A tyrosine on an exposed strand sat at the center of this site, with hydrophobic side chains around it and an arginine off to one side. It belonged to our target, a chemotaxis phosphatase CheX-like domain-containing protein from Methylococcales.

The target sequence was: MISEEAQSSFAHIFKSAVTTNFCDYYNAMCEIDVIDDHKEITETEFSVLTITSTSFRFLTLLHFDTNESTIKYFANGSITDQEHENDNDAFLDQILEFCNLACGAMNRHLNDHYTYSGMSTPYVLTRPCLDFITDLNPGYIKHYRITINPSLILHATLCVCNFGNVDFSIDKSKADEITGELQML

We began with this 68-residue minibinder: GVPYIRLDDLSVKRQRYYLIAIPRLFDEHPLTPEEMVRVVDKAIEELEGGDVSSAEEVYEKMKEIANR

Backbone model:
């Protein structure tokens, strides 16, 4: 069982890493929202990075399409000619580098909170494999929409597979910045 | 760039084996990407049909192969 405090801590660590490594690096504003239904996730591929400790496996999935706006964003606007826009290997190198940086940041945060962890090499799978994520018997799954400068939308999935009870907490002041959700009533 | 493994050209069946394996085998049996390919291929061959095997059966087969 993963405690509510641990779930909040995983979510905060994820949001902080995405904000820093996908958005602040480019001086871009970003919003990260929980989505209730993975049907919104229509991107054709995703990268997977795994952080593993003795207590859990923490998977971060970044969903992406090879499209002009995504390529331009990760190339920092420098890939504008047709030859560069059609180079899927250069695009993939860029997005996976930022996935690796974000996951490295998450790994460092997790090591601060009483759990040894190691990080896998990233790998790329096709969208139908998302339907198999339940094969991992996760204790926690959350899907996110990442809105960057309103012009770019990415999706991510957090999947935590616990080996027993997982309980830890982090600085709540950072957790309070998480959502930007409208508070009704 | 950063090292990474492209699996998106593989069948969904093979991709499922990697999805199951990498989170568990990396930590217990550190394998190179090349060794991981061999373990997955052998597990698929030995489990025949792959799609009907449970995730635990797939993992235990790959763990056994990795220890040979």
């Amino acid at each position: 069982m993963i405690s509510e405090e641990a779930q909040s801590s995983f979510a905060h660590i994820f949001k902080s890493a995405v904000t820093t490594n996908f958005c602040d690096y480019y001086n871009a504003m970003c919003e990260i929202d929980v989505i209730d239904d993975h049907k919104e996730i229509t991107e054709t591929e995703f990268s997977v990075l795994t952080i593993t400790s003795t207590s859990f496996r923490f998977l971060t999935l970044l969903h992406f399409d090879t499209n002009e706006s995504t390529i331009k964003y990760f190339a920092n606007g420098s890939i504008t000619d047709q030859e560069h826009e059609n180079d899927n290997d250069a695009f993939l190198d860029q997005i996976l580098e930022f996935c690796n940086l974000a996951c490295g940041a998450m790994n460092r945060h997790l090591n601060d909170h009483y759990t040894y962890s190691g990080m896998s090499t990233p790998y790329v799978l096709t969208r139908p494999c998302l339907d198999f994520i339940t094969d991992l018997n996760p204790g926690y799954i959350k899907h996110y929409r990442i809105t960057i400068n309103p012009s770019l939308i990415l999706h991510a999935t957090l999947c935590v597979c616990n080996f027993g009870n997982v309980d830890f907490s982090i600085d709540k002041s950072k957790a309070d910045e998480i959502t930007g959700e409208l508070q009704m009533l | 760039g950063v090292p990474y493994i492209r699996l998106d050209d593989l069948s969904v069946k093979r991709q499922r084996y990697y999805l199951i394996a990498i989170p568990r085998l990396f930590d217990e049996h550190p394998l190179t990407p090349e060794e991981m390919v061999r373990v997955v291929d052998k597990a698929i061959e030995e489990l025949e049909g792959g799609d009907v095997s449970s995730a635990e059966e797939v993992y235990e087969k790959m763990k056994e192969i990795a220890n040979r």

All structures and shifts in binding were computed, and none was checked by experiment. At the start, the binder's N-terminal loop paired with the target strand carrying that tyrosine, Tyr123, while its first helix ran from target Phe132 toward target Arg57. Each step mutated the best design so far, which I'll call the reference.

## Step 1: Positions 16 and 23

In this model, changing Arg16 to Lys and Pro23 to Leu in the first helix appeared to leave the binder worse at binding. The lysine still reached target Phe132 but lacked arginine's salt bridge to target Asp135. The leucine kept target Leu59 and added target Leu136. Either mutation could have been responsible.

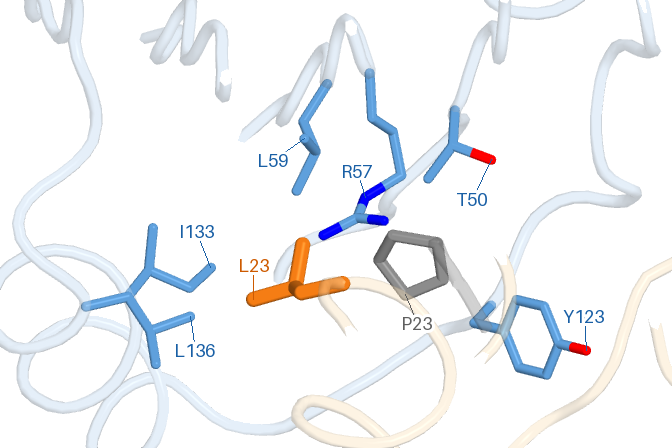
Pro23 to Leu, with the old side chain gray, the new one orange, and target residues including Arg57, Leu59 and Leu136 blue. Each close-up shows one of several predicted models, with close polar atoms joined by dashes; a bond that most other predictions lack is treated as absent in the text.

## Step 2: Positions 8 and 24

Asp8 to Trp in the loop, with Arg24 to Tyr in the helix, rendered the binder less potent by prediction. Asp8 had hydrogen-bonded to target Val124, backbone to backbone, whereas tryptophan only grazed that strand. Both mutations removed like-charge pairings, with target Glu45 and Arg57 respectively, so the lost strand contact may have outweighed that relief.

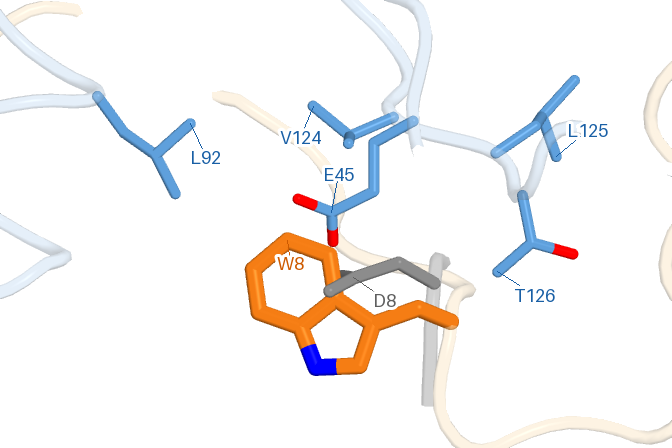
Asp8 to Trp, beside target Glu45, Val124 and Thr126.

## Step 3: Positions 8 and 22

Given Asp8 to Phe and Ile22 to Glu, the model expected greatly diminished binding. In the reference, Asp8 paired with target Val124, and Ile22 leaned from the helix onto target Tyr123. The variant could not be placed reliably, so there were no new contacts to interpret.

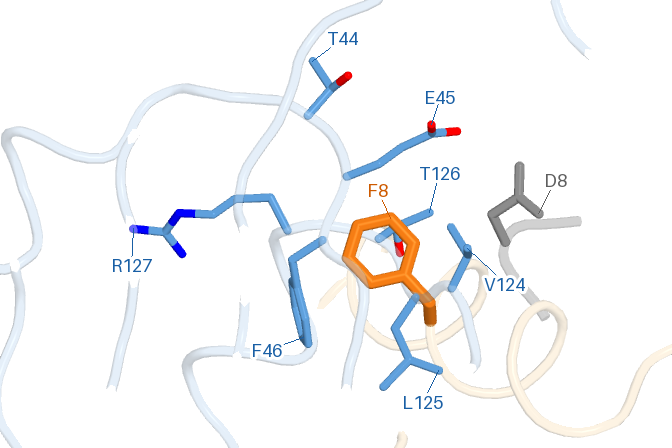
Asp8 to Phe, laid onto the reference's pose near target Glu45, Val124 and Thr126.

## Step 4: Positions 8 and 23

When Asp8 to Ser and Pro23 to Ala were modeled, the complex was stabilized. Serine offered target Glu45 a hydrogen bond where aspartate had offered another negative charge. Alanine settled against target Leu59 and Leu136, and the binder's Arg24 no longer crowded target Arg57. Less repulsion plausibly helped, and this design became the reference.

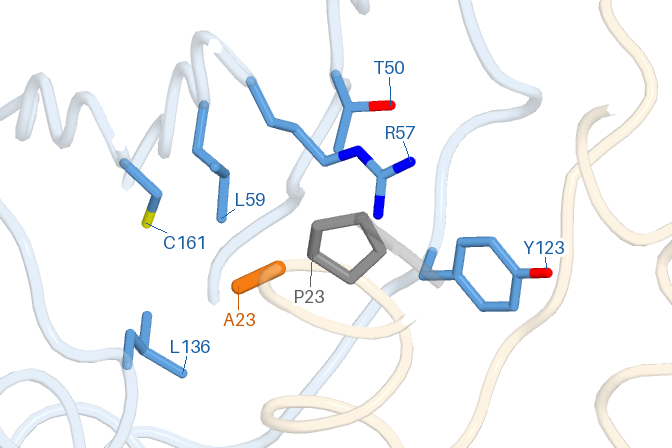
Pro23 to Ala, among target Arg57, Leu59 and Leu136.

## Step 5: Positions 15 and 19

Gln15 to Tyr and Leu19 to Trp, a helical turn apart, appeared in the model to leave the binder far worse at binding. Tryptophan spread over more hydrophobic surface than leucine and hydrogen-bonded to target Tyr123. Tyrosine, however, lost glutamine's hydrogen bonds to the side chain and backbone of target Thr126. Either that loss or the added bulk could have done the damage.

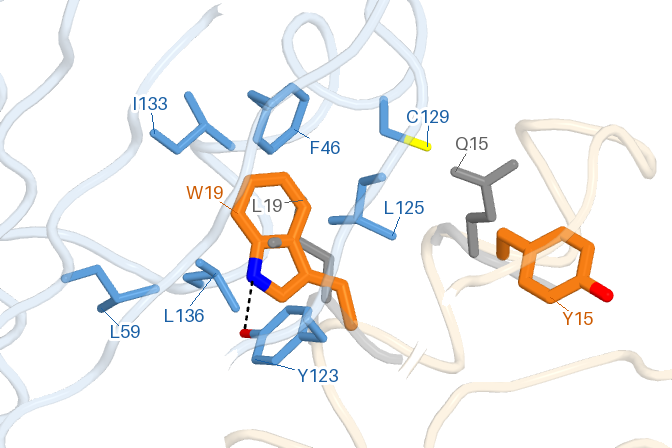
Leu19 to Trp and Gln15 to Tyr, with target Tyr123, Leu125 and Cys129.

## Step 6: Positions 15 and 22

Gln15 to Ser with Ile22 to Glu was predicted to render the binder much less potent. Serine seemed too short to keep the hydrogen bonds to target Thr126. Glutamate found a hydrogen bond to target Thr50, but put a charge where isoleucine had covered target Tyr123. Both positions had figured in earlier steep drops, though neither was tested alone.

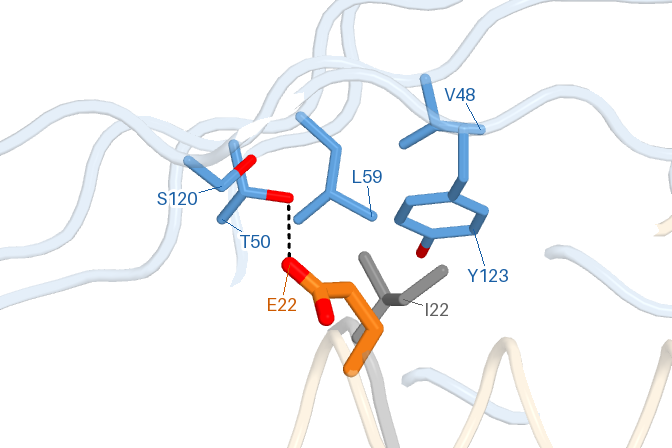
Ile22 to Glu, near target Thr50 and Tyr123.

## Step 7: Positions 5 and 21

Given Ile5 to Trp in the loop and Ala21 to Trp in the helix, the model expected diminished binding. Trp5 preserved the backbone bonds to target Pro122 and Val124, and position 21 had no lasting target contact before or after. The binder's Ala23 lost touch with target Leu59, but the contacts offered no clear explanation.

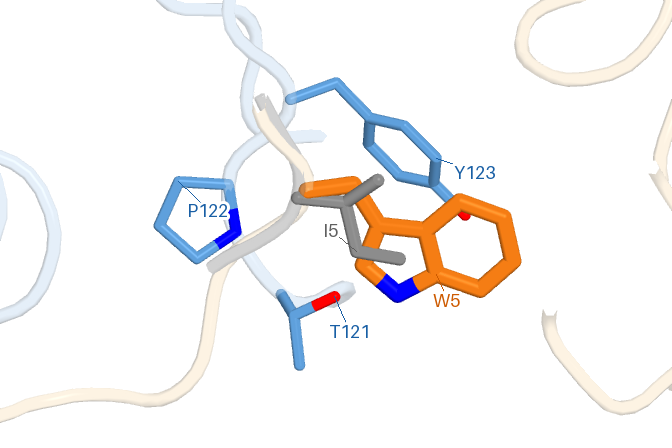
Ile5 to Trp, alongside target Thr121, Pro122 and Tyr123.

## Step 8: Position 23

When Ala23 to Pro was modeled alone, the complex was destabilized. Proline kept target Leu59 and Leu136, but the binder's Arg24 again approached the positive target Arg57, and its Phe26 lost contact with that arginine. Since Ser8 stayed in place, alanine had evidently contributed in its own right, perhaps by sparing the helix a proline distortion.

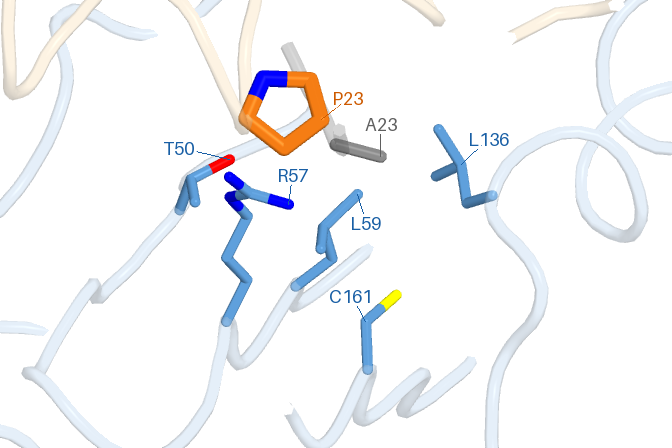
Ala23 to Pro, facing target Arg57, Leu59 and Leu136.

## Step 9: Positions 2 and 7

In this model, the loop mutations Val2 to His and Leu7 to Tyr appeared to make a poorer binder. Histidine traded valine's contacts with target Leu96, Asn100 and Pro122 for a hydrogen bond to target Glu97, while tyrosine retained leucine's partners. Lost nonpolar contact was one possible cause, and a poorer fit at position 7 was another.

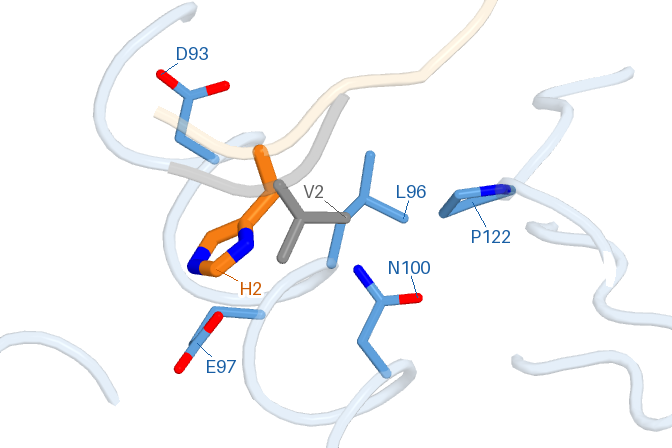
Val2 to His, with target Leu96, Glu97, Asn100 and Pro122.

## Step 10: Positions 5 and 16

Ile5 to Leu and Arg16 to Leu rendered the binder neither more nor less potent in the prediction. Leu5 maintained the strand pairing. Leu16 gave up the salt bridge to target Asp135 but lay against target Cys129 and Phe132, suggesting that hydrophobic contact could stand in for the charge pair.

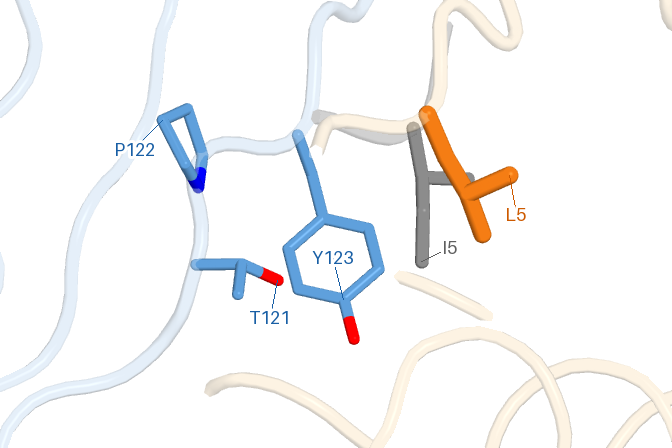
Ile5 to Leu, next to target Thr121, Pro122 and Tyr123.

## Step 11: Position 7

Given Leu7 to Met alone, the model expected weaker binding. Like leucine, methionine touched target Tyr123 and Leu125 and kept the backbone bond to target Val124. Those contacts did not explain the drop, though a flexible, unbranched chain may have cost more to hold in place.

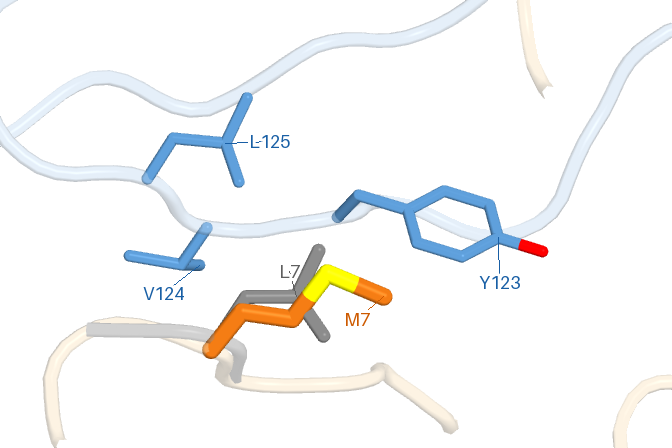
Leu7 to Met, against target Tyr123, Val124 and Leu125.

## Step 12: Positions 24 and 55

When Arg24 to Trp was modeled with Ala55 to Asn, in the binder's third helix, the complex was about as stable as before. The old residues had touched target Leu136 and Asp135 respectively, and the new ones hydrogen-bonded to those backbones. The binder's Arg16 lost its salt bridge, so gains and losses may have canceled.

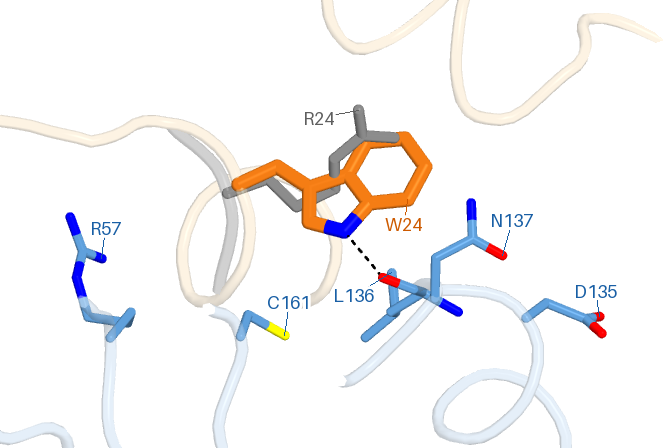
Arg24 to Trp, near target Arg57, Asp135 and Leu136.

## Step 13: Positions 7 and 27

In this model, Leu7 to Ile and Asp27 to Asn appeared to leave the binder better at binding. Isoleucine kept leucine's partners, while neighboring Ser8 gained a backbone bond to target Val124 and contact with target Glu45 and Leu125. Position 27, in the first helix, had no persistent contact either way. The loop may have seated more snugly, but neither mutation could claim sole credit. Both went into the reference.

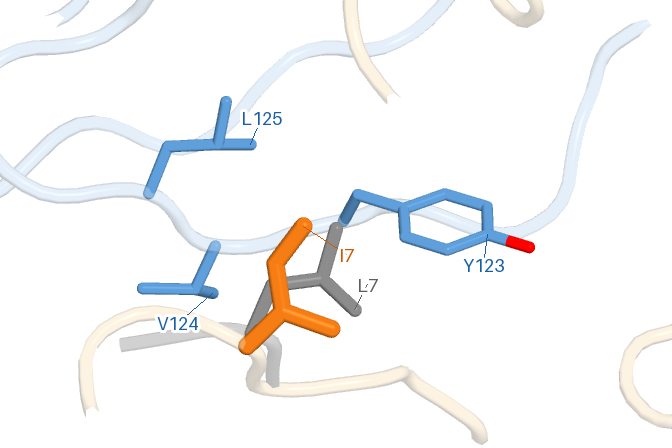
Leu7 to Ile, beside target Tyr123, Val124 and Leu125.

## Step 14: Position 23

Ala23 to Glu was predicted to render the binder more potent. Glutamate retained alanine's contacts with target Leu59 and Leu136, and added a salt bridge to target Arg57 and hydrogen bonds to target Thr50 and Tyr123. Its carbon chain apparently suited the leucines, while its carboxylate reached polar partners that a methyl group could not. This became the reference.

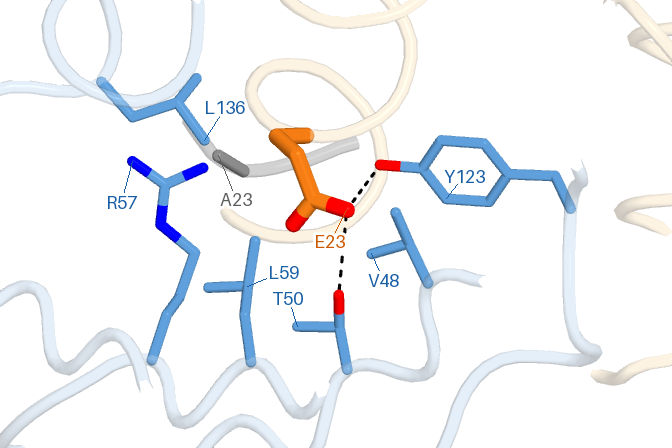
Ala23 to Glu, among target Thr50, Arg57, Leu59 and Tyr123.

## Step 15: Positions 20 and 23

Given Ile20 to Trp and Glu23 to Gln, the model expected sharply diminished binding. Glutamine hydrogen-bonded to target Thr50, Arg57 and Tyr123, but the salt bridge and leucine contacts disappeared. A turn away, tryptophan lost isoleucine's contact with target Asp135. The missing charge probably mattered, although the tryptophan could have shared the blame.

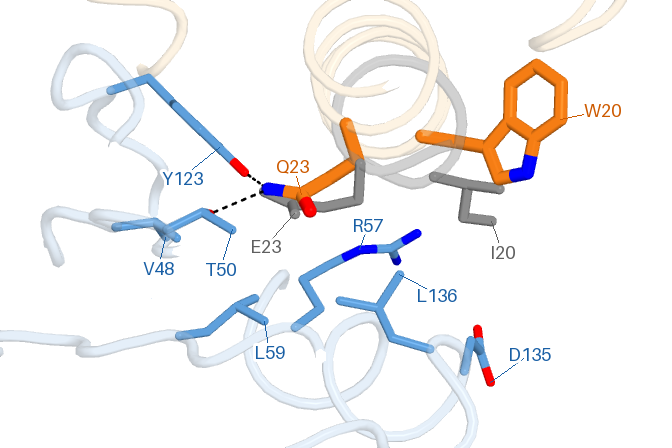
Glu23 to Gln and Ile20 to Trp, with target Thr50, Arg57, Tyr123 and Asp135.

## Step 16: Positions 16 and 20

When Arg16 to Val and Ile20 to Met were modeled, the complex was destabilized. Methionine extended position 20's reach from target Asp135 to Leu136. Valine stayed on target Phe132 without arginine's salt bridge, and the binder's Val12 slipped off that ring. Valine may have compensated less well than leucine had, but the paired mutation left this uncertain.

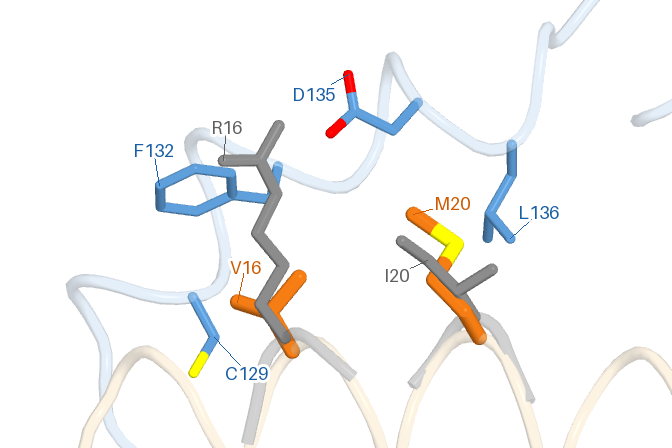
Ile20 to Met and Arg16 to Val, near target Phe132, Asp135 and Leu136.

## Step 17: Positions 2 and 6

In this model, Val2 to Ile and Arg6 to Lys appeared to leave binding no better or worse. Isoleucine kept target Asn100 and Pro122, exchanging target Glu97 for Leu96. Lysine merely brushed target Glu45, where arginine had formed a salt bridge. Together, these conservative loop mutations seemed tolerated.

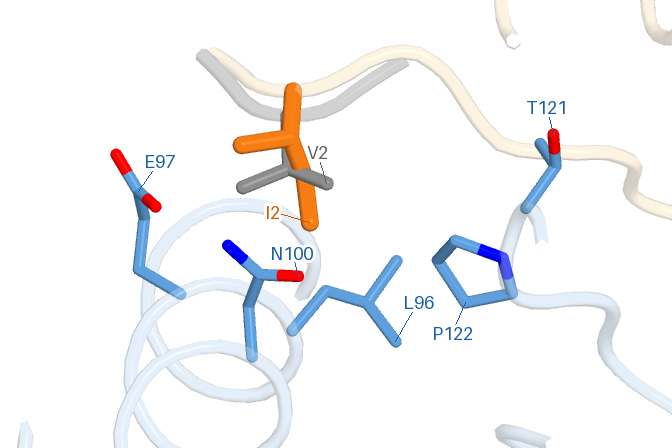
Val2 to Ile, beside target Leu96, Asn100 and Pro122.

## Step 18: Positions 7 and 26

Ile7 to Leu with Phe26 to His rendered the binder neither more nor less potent, as computed. Leucine added contact with target Tyr123. Phenylalanine had reached from the helix across target Thr50, Thr52 and Gly118 through Ser120, whereas histidine kept only Ser120. Either that patch contributed little, or the mutations offset each other.

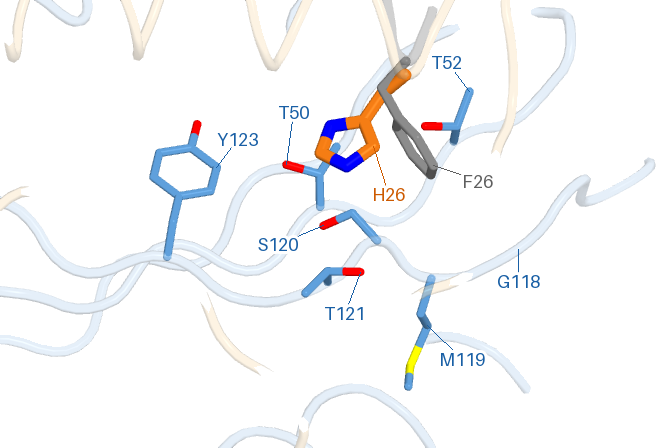
Phe26 to His, with target Thr50, Thr52 and Ser120.

## What the predictions favored

The best design came from step 14 and carried Leu7 to Ile, Asp8 to Ser, Pro23 to Glu and Asp27 to Asn. It was predicted to bind far better than the start, with a confidently modeled interface.

Its sequence was: GVPYIRISDLSVKRQRYYLIAIERLFNEHPLTPEEMVRVVDKAIEELEGGDVSSAEEVYEKMKEIANR

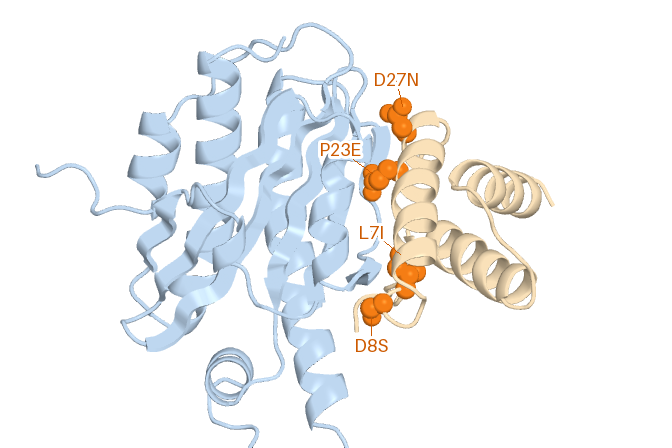
The final complex, with the target pale blue, the binder pale orange, and side chains that differ from the start as orange spheres.

So what did this target want? The predictions favored a loop whose backbone paired with target Pro122 and Val124, with branched aliphatic side chains at binder positions 2, 5 and 7, and a small, neutral hydrogen-bond donor at 8, facing target Glu45. Variants with aromatic rings at those positions fared worse, always alongside another mutation, and methionine at 7 did so alone.

Along the helix, the clearest preference was for glutamate at 23, meeting target Arg57, Thr50 and Tyr123, and proline was best avoided there. On the less direct evidence of paired mutations, the predictions also favored keeping Gln15 for target Thr126, Ile22 against target Tyr123, arginine or leucine at 16 over target Phe132, and moderately sized aliphatic residues rather than tryptophan at 19 and 20.